# Designing a nanobody against a DUF6922 protein

Our target is a DUF6922 domain-containing protein from delta proteobacterium NaphS2.

Target sequence: MSKRVDVKSIFEPALFWDAQDIDPKRHSQYIIARVLDYGDEKDLRRLREMYSDSHLLEVVQNRRGLLPMTRRFWTLYFGVSSKESR

Starting nanobody, numbered sequentially like the target: QVQLVESGGGLVQAGGSLKVSCAASGRTFSRYNMAWFRQAPGKEREFVSGIVSDGFEFYADSVKGRFTISRDNTKNTVSLQMDSLKPEDTAVYYCAATKRLRAIWDPDEGDTYWGQGTQVTVSS

Here is the predicted structure of the unmutated complex.
Amino acid sequence: MSKRVDVKSIFEPALFWDAQDIDPKRHSQYIIARVLDYGDEKDLRRLREMYSDSHLLEVVQNRRGLLPMTRRFWTLYFGVSSKESR
Amino acid sequence: QVQLVESGGGLVQAGGSLKVSCAASGRTFSRYNMAWFRQAPGKEREFVSGIVSDGFEFYADSVKGRFTISRDNTKNTVSLQMDSLKPEDTAVYYCAATKRLRAIWDPDEGDTYWGQGTQVTVSS
């Protein structure tokens, strides 16, 4: 099998404890949600290299099952930035 | 490993101001997200304010407009300026550090470093 981009080599592997064979295109919402719930600055940086901020915000706003406060945190972080404050 | 030491607590009259500070030791302070939590007697610990490693600030609704968080990566400190203090602000204030972004608001026990706390008492 030819070498493929391994999502667990891009991000902290512990983020994806419950999945195998993660495909960045097919499983984008799963990956995004895990990084938003559990990720650090390095994980976020890599996430933003793979997906647009608008895509991340769509997941923030629409995905059920996020941890408490995840939606509020990222809505403020990404949504408020559209006002060019701070 | 990060060690955190709070300072600046004390007794102040309602309507007054106080600044608490948190000094961090350890490498890579600039990569940590920092937060202040507080705990009053008989109550659960609650989020007060947080500051992301990039400078983005968060405030609990109860302190927004009265408290200002800041960080100084050259001195490895985070500070909380508390204005218009109320007796309800009386608590032990704890500094917290975490690399997880969301955990600023809702820290996981195993991924957060905590200081020992500094007492703030607001008299009526």

Every structure and binding effect here is a computer prediction, not a measurement.

## p.Arg100Asp/p.Trp105Asp/p.Asp106Ile

We begin in the binder's CDR3 loop. Arg100 rests against the target's Tyr38, Trp105 against its Met69, Arg72 and Leu76, and Asp106 grazes its Pro68 and Met69.

For this variant, predicted affinity declines sharply, and no reliable bound arrangement emerges. Putting a charge in place of a large ring on a partly greasy surface is plausibly costly, but we cannot separate the three substitutions.

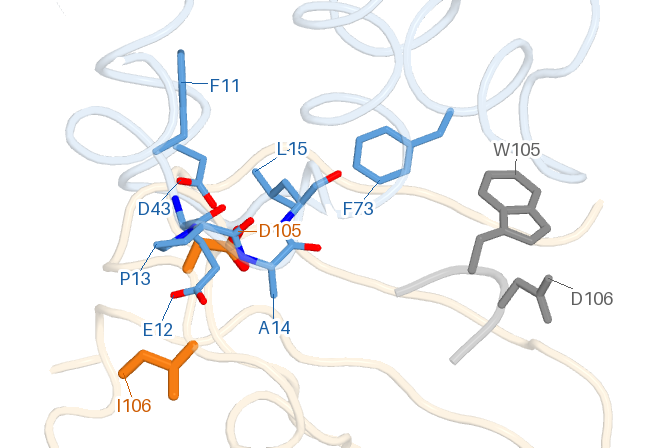
p.Trp105Asp and p.Asp106Ile, overlaid on the earlier design's pose near target Phe11, Leu15, Asp43 and Phe73, with old side chains gray, new ones orange and target residues blue. Each close-up shows one of several predicted models, with close polar atoms joined by dashes; the text counts only contacts that most of the models share.

## p.Leu101Gln/p.Arg102Leu/p.Trp105Phe

Binder Leu101 makes a backbone-to-backbone hydrogen bond with target Gly39 and nestles among Asp40, Leu44, Phe73 and Trp74. Its neighbor Arg102 hydrogen-bonds to the backbone of target Asp37 and Pro68, while Trp105 covers Met69, Arg72 and Leu76.

This variant is predicted to bind far worse, with no dependable placement. A polar glutamine among nonpolar groups, the loss of arginine's hydrogen bonds and a smaller ring could each contribute.

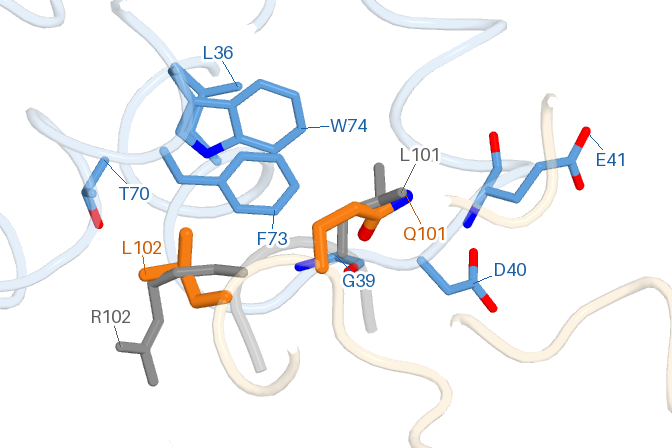
p.Arg102Leu and p.Leu101Gln, with target Leu36, Gly39, Asp40, Phe73 and Trp74.

## p.Arg31Ser/p.Val52Leu/p.Glu57Pro

In CDR1, Arg31 only brushes target Glu41. In CDR2, Val52 just reaches target Phe73, and Glu57 has no lasting contact.

Against the starting design, the computed outcome is positive for binding, and we carry all three forward. Leu52 now lies against target Phe73 and Tyr77, while Ser31 and Pro57 make no steady contact. Binder Phe47 and Phe58 gain target Met69, though Leu101 loses Phe73. The longer leucine may fill space beside the aromatic rings, but this step does not isolate it.

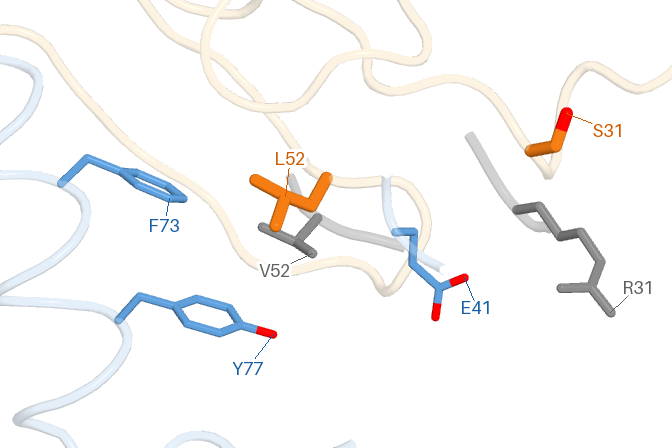
p.Val52Leu and p.Arg31Ser, with target Glu41, Phe73 and Tyr77.

## p.Phe58Leu/p.Leu101Pro/p.Asp106Thr

Binder Phe58 leans on target Met69, Arg72 and Phe73. Leu101 holds its backbone bond to Gly39, and Asp106 skims target Leu67.

In predicted binding, this is a large step backward from the best design so far, and the model cannot place it reliably. Proline lacks a backbone NH and restricts the loop, so it may disrupt the Gly39 pairing, though the other substitutions could also matter.

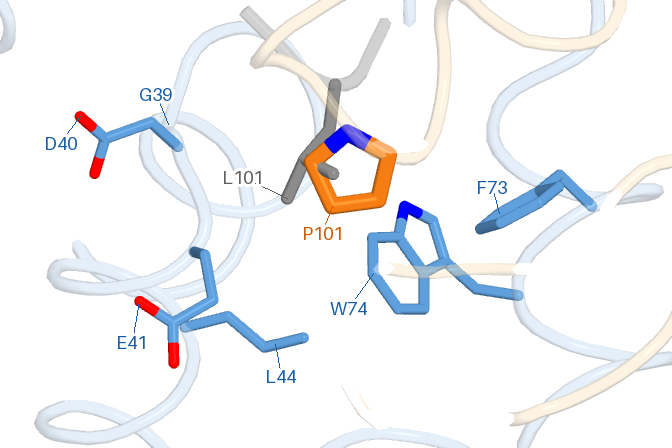
p.Leu101Pro, with target Gly39, Asp40, Leu44, Phe73 and Trp74.

## p.Leu101Ile

Now position 101 changes alone. Besides bonding to Gly39, the leucine touches target Asp40, Leu44 and Trp74.

Predicted affinity turns out higher, so this becomes the best design so far. Ile101 keeps those contacts and regains target Phe73, while binder Trp105 loses a contact with Trp74. The two isomers are similarly greasy, which points to shape: branching nearer the backbone seems to suit this pocket.

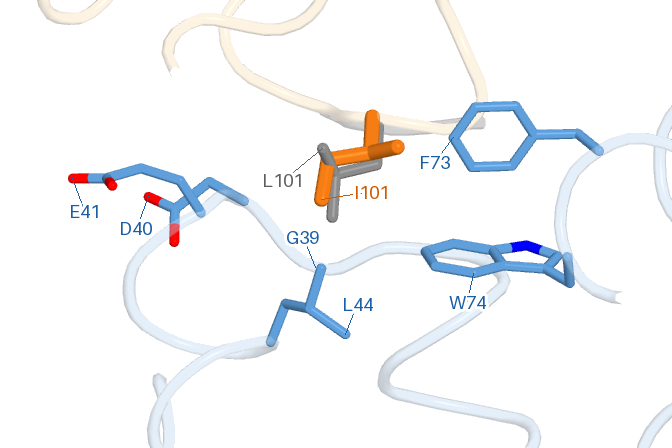
p.Leu101Ile, with target Gly39, Asp40, Leu44, Phe73 and Trp74.

## p.Leu52Met

Back in CDR2, Leu52 sits against target Phe73 and Tyr77.

Once methionine is introduced, the modelled interaction persists essentially unaltered, and we keep leucine. Met52 touches the same rings, and binder Phe58 picks up target Leu76. Either nonpolar chain apparently covers this patch adequately.

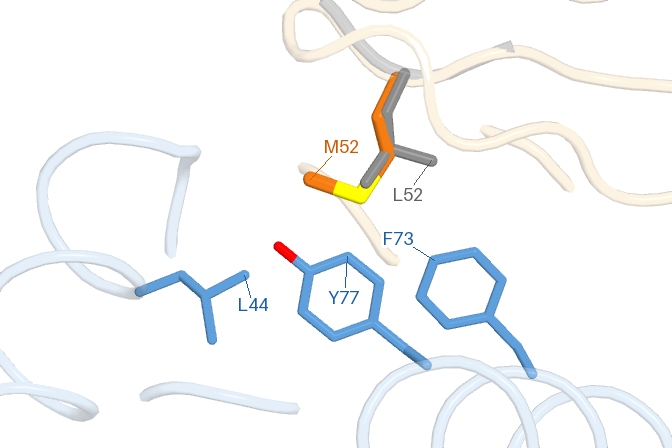
p.Leu52Met, with target Leu44, Phe73 and Tyr77.

## p.Phe56Leu/p.Lys99Thr/p.Ile101Leu

Binder Phe56 spans target Phe73, Leu76 and Tyr77. Lys99 lightly touches target Gly39, Asp40 and Glu41, and Ile101 fills the adjoining pocket.

For this variant, computed affinity falls steeply, leaving no trustworthy pose. We know leucine is less favored at 101, yet earlier designs docked with it. Losing the ring at 56, or the positive charge near the target's acids, probably adds to the cost.

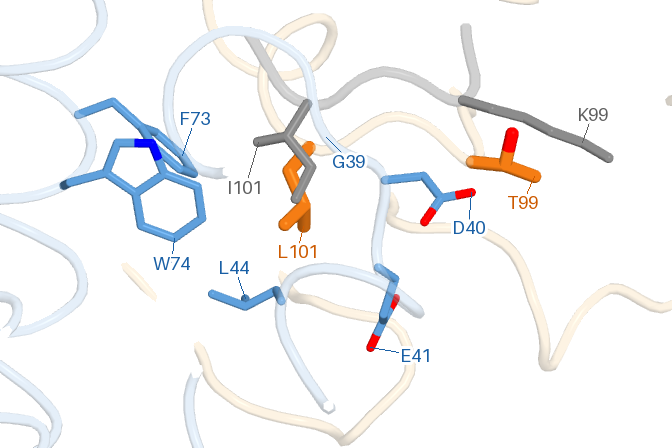
p.Ile101Leu and p.Lys99Thr, with target Gly39, Asp40, Glu41, Leu44 and Trp74.

## p.Ser53Arg/p.Phe56Leu/p.Arg100Leu

Binder Ser53 sits at the edge of target Glu41, and Phe56 covers Phe73, Leu76 and Tyr77. Arg100 lies along target Tyr38 and hydrogen-bonds to the Asp37 backbone.

The variant is expected to bind much worse, and its position is uncertain. Leucine cannot reproduce arginine's side-chain hydrogen bonding. Leu56 also recurs in a poor result, which is suggestive, but it is never tested alone.

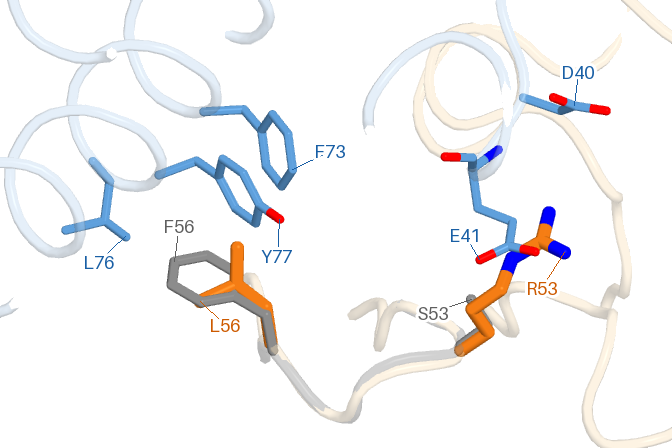
p.Phe56Leu and p.Ser53Arg, overlaid on the earlier design's pose near target Glu41, Phe73, Leu76 and Tyr77.

## p.Asp54Phe

In CDR2, Asp54 hydrogen-bonds to target Tyr77.

Compared with the best design so far, the computed outcome is flat, so aspartate stays. Phe54 settles against target Glu41 and Tyr77, while binder Leu52 loses Tyr77. New surface contact may roughly repay the lost hydrogen bond and packing.

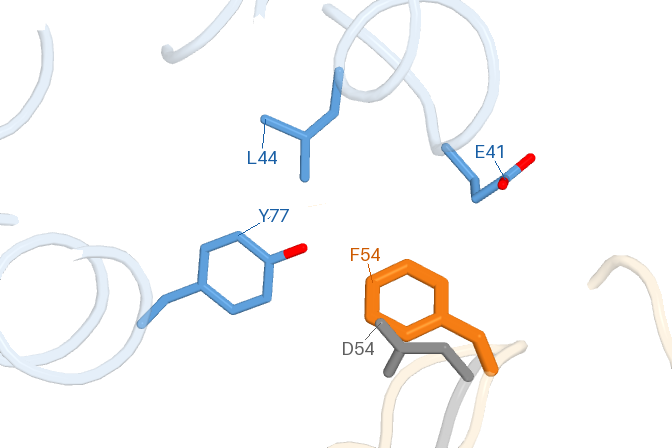
p.Asp54Phe, with target Glu41, Leu44 and Tyr77.

## p.Trp105Ile

In the current model, binder Trp105 covers target Met69, Thr70 and Phe73, and hydrogen-bonds to Thr70.

For predicted binding, this substitution is a major setback. Ile105 reaches only Met69, and binder Asp54 loses its bond to Tyr77. Being greasy is apparently not enough here. The site seems to need tryptophan's broad ring, and perhaps its NH donor too.

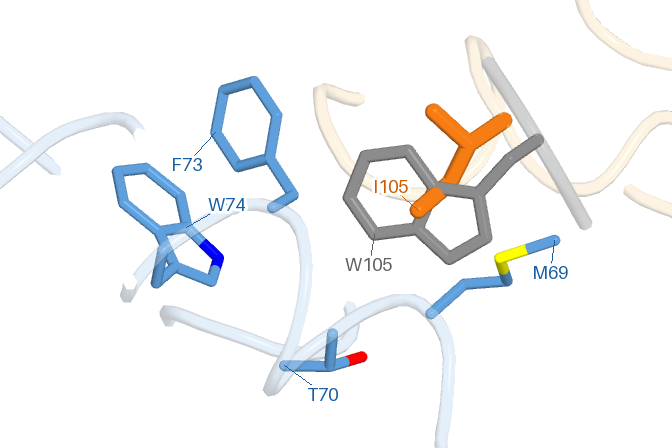
p.Trp105Ile, with target Met69, Thr70, Phe73 and Trp74.

## p.Phe56Tyr

Here we add a hydroxyl to binder Phe56, which contacts target Phe73, Leu76 and Tyr77.

Predicted affinity comes out about unchanged, and phenylalanine remains. Tyr56 keeps Phe73 and Tyr77 and hydrogen-bonds to the Tyr77 backbone, while Leu76 passes to binder Phe58. Asp54 loses its own bond to Tyr77, so one polar contact may simply replace another.

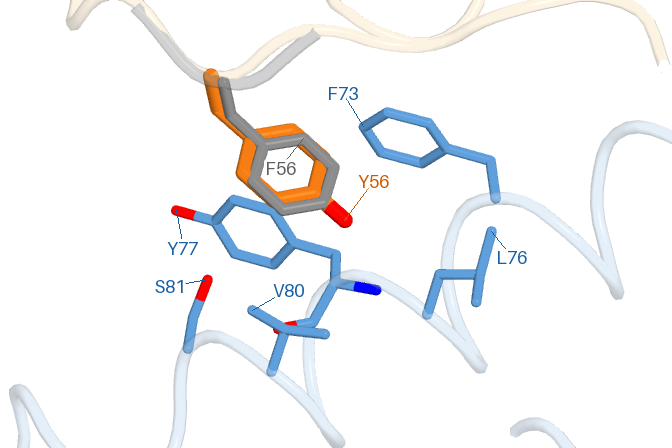
p.Phe56Tyr, with target Phe73, Leu76, Tyr77 and Val80.

## p.Asp54Gln/p.Phe58Leu/p.Arg102Thr

Binder Asp54 bonds to target Tyr77, Phe58 meets Met69, Arg72 and Phe73, and Arg102 now forms a salt bridge with target Asp37.

With these substitutions, the modelled interaction weakens greatly. Gln54 only grazes target Glu41 and Arg45, and Leu58 shifts to Phe73 and Leu76. Thr102 bonds to the Asp37 backbone and touches Phe73 and Trp74, but has no charge to offer. Binder Phe47 and Phe56 also lose contacts. The missing salt bridge and disturbed aromatic packing are both plausible causes.

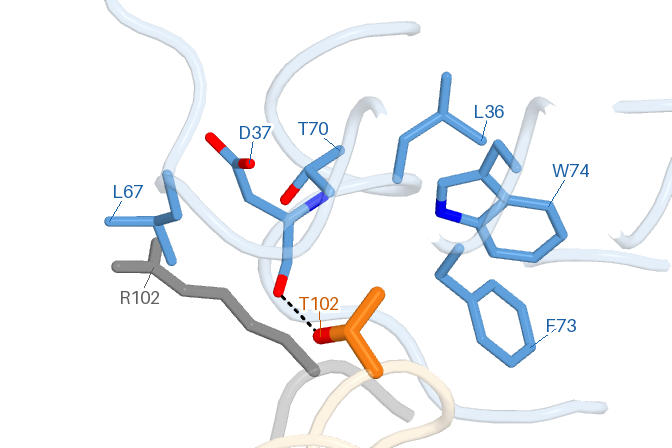
p.Arg102Thr, with target Asp37, Thr70, Phe73 and Trp74.

## p.Ile101Met

We return to binder Ile101, bonded to target Gly39 and surrounded by Asp40, Leu44, Phe73 and Trp74.

For the methionine variant, predicted affinity declines. Met101 keeps the backbone bond and most neighbors, and presses closer to Gly39, but loses Phe73. Leucine also missed that ring just before isoleucine replaced it, so reaching Phe73 may be part of isoleucine's advantage.

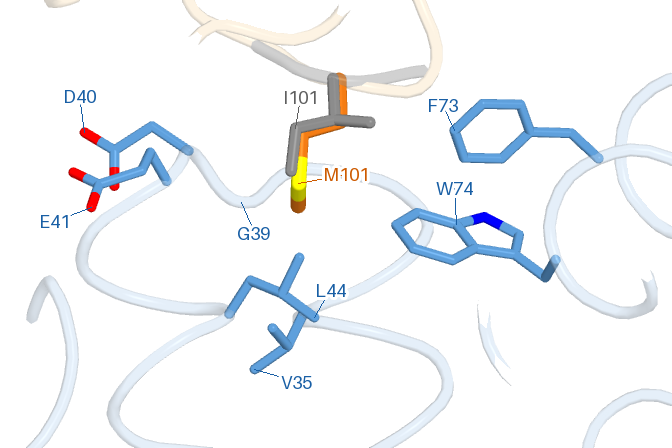
p.Ile101Met, with target Gly39, Asp40, Leu44, Phe73 and Trp74.

## p.Ile101Phe/p.Arg102Gly/p.Trp105Leu

These substitutions all fall in CDR3, where Ile101 occupies the pocket by target Trp74, Arg102 pairs with Asp37, and Trp105 covers Met69, Thr70 and Phe73.

The variant is predicted to bind far worse, with no credible docking. Shrinking Trp105 was already costly alone. Phenylalanine may also crowd the pocket, and glycine removes the salt bridge and could loosen the loop.

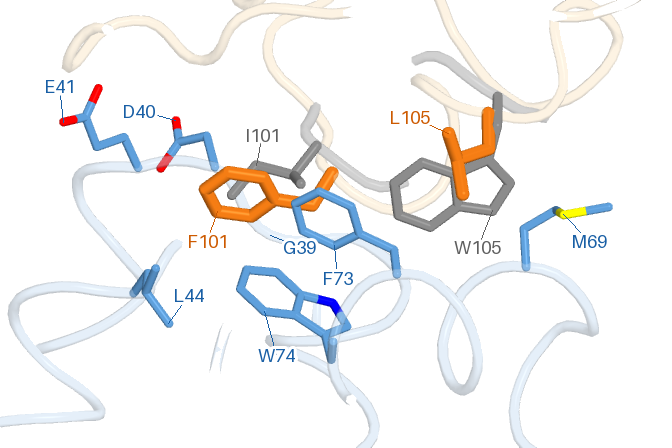
p.Ile101Phe and p.Trp105Leu, with target Leu44, Met69, Phe73 and Trp74.

## p.Pro57Glu

This restores the original CDR2 residue in place of Pro57, which makes no persistent target contact.

The computed outcome is flat for binding, and we retain proline. Glu57 also stays clear of the target, although binder Trp105 gains target Trp74. The earlier three-way gain therefore probably comes from Leu52, Ser31 or both.

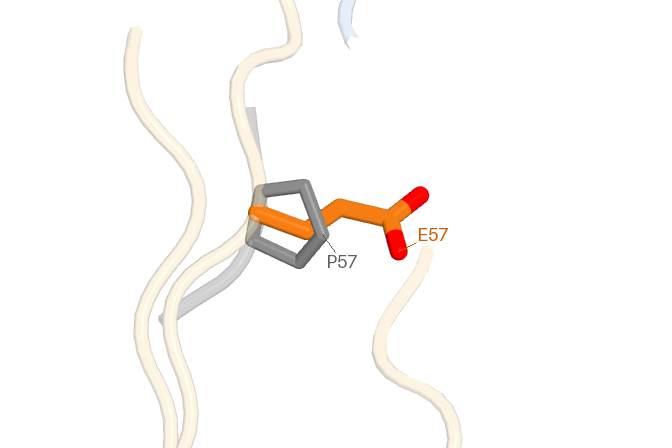
p.Pro57Glu, with no target residue close enough to draw.

## p.Tyr59Leu

In CDR2, Tyr59 hydrogen-bonds to target Arg72 through its own backbone.

In predicted binding, leucine is neither a gain nor a loss, so tyrosine stays. Leu59 keeps that bond, and binder Ser53 gains one to target Glu41. A backbone contact presumably has little need for the ring.

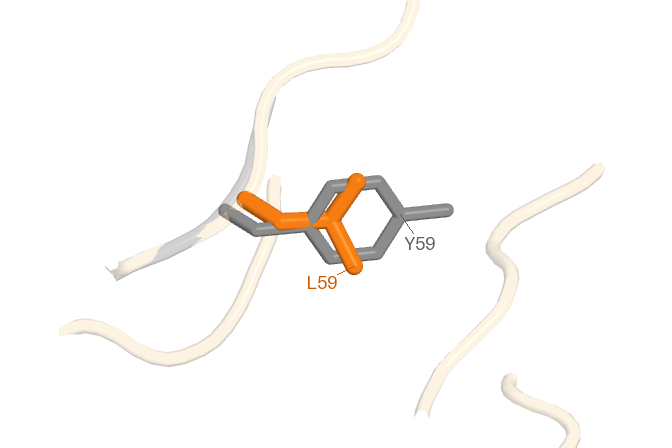
p.Tyr59Leu, with no target residue near enough to show.

## p.Tyr59Asp

Next, an acid replaces the same Tyr59, whose backbone meets target Arg72.

Expected affinity turns out unchanged, and again we keep tyrosine. Asp59 preserves the backbone bond without forming a salt bridge. With aromatic, aliphatic and acidic residues performing alike, this side chain seems to contribute little.

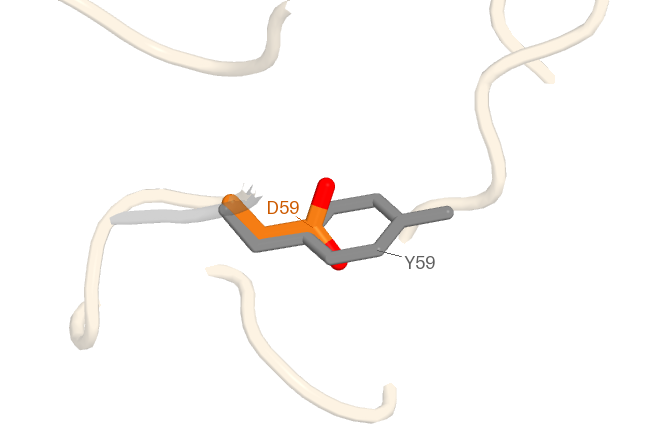
p.Tyr59Asp, with no target residue within drawing range.

## p.Arg102Lys

Binder Arg102 lies against target Asp37 and forms a salt bridge with it.

Once lysine is introduced, the predicted interaction stays about the same, and arginine is retained. Lys102 still touches Asp37, but without the salt bridge. That exact pairing appears dispensable, and a long, positive side chain nearby may suffice.

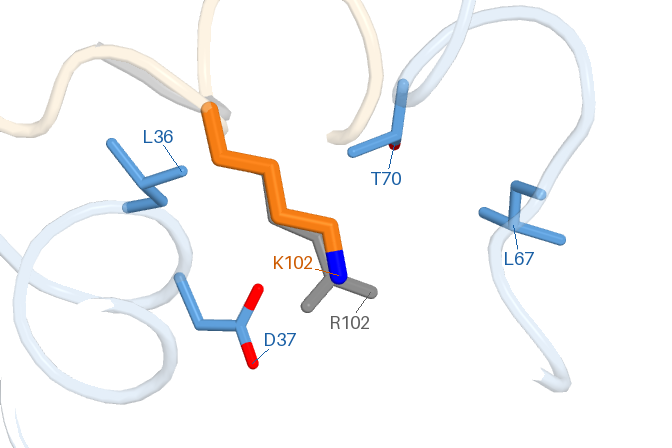
p.Arg102Lys, with target Leu36, Asp37, Leu67 and Thr70.

## What this target wants from a binder

The best design overall is p.Arg31Ser/p.Val52Leu/p.Glu57Pro/p.Leu101Ile. It has a confidently modelled interface and is predicted to bind far better than the start.

Final sequence: QVQLVESGGGLVQAGGSLKVSCAASGRTFSSYNMAWFRQAPGKEREFVSGILSDGFPFYADSVKGRFTISRDNTKNTVSLQMDSLKPEDTAVYYCAATKRIRAIWDPDEGDTYWGQGTQVTVSS

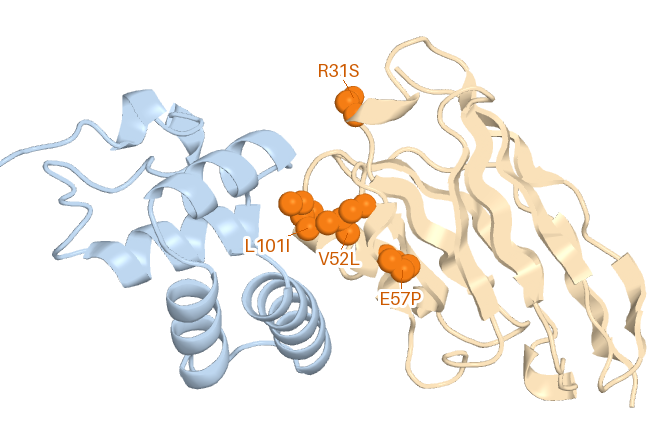
The final complex, with the target pale blue, the binder pale orange and side chains that differ from the start as orange spheres.

In CDR3, the predictions favor isoleucine at 101, its backbone paired with target Gly39 and its side chain among Leu44, Phe73 and Trp74. They favor tryptophan at 105, across target Met69, Thr70 and Phe73. Position 102 takes arginine or lysine beside target Asp37. Arg100 stays against target Tyr38, though it is never changed alone.

In CDR2, they favor nonpolar cover for the target helix bearing Phe73 and Tyr77: leucine or methionine at 52, phenylalanine or tyrosine at 56 and, less certainly, phenylalanine at 58. Positions 54, 57 and 59 tolerate the single substitutions tried. In the framework, Phe47 touches target Met69 and Asp61 forms a salt bridge with Arg72, but neither is varied.

The predictions argue most directly against a smaller aliphatic residue at 105 and methionine at 101. Leucine at 56 or 58, and uncharged residues at 102, are also suspect, though that evidence comes only from combined substitutions.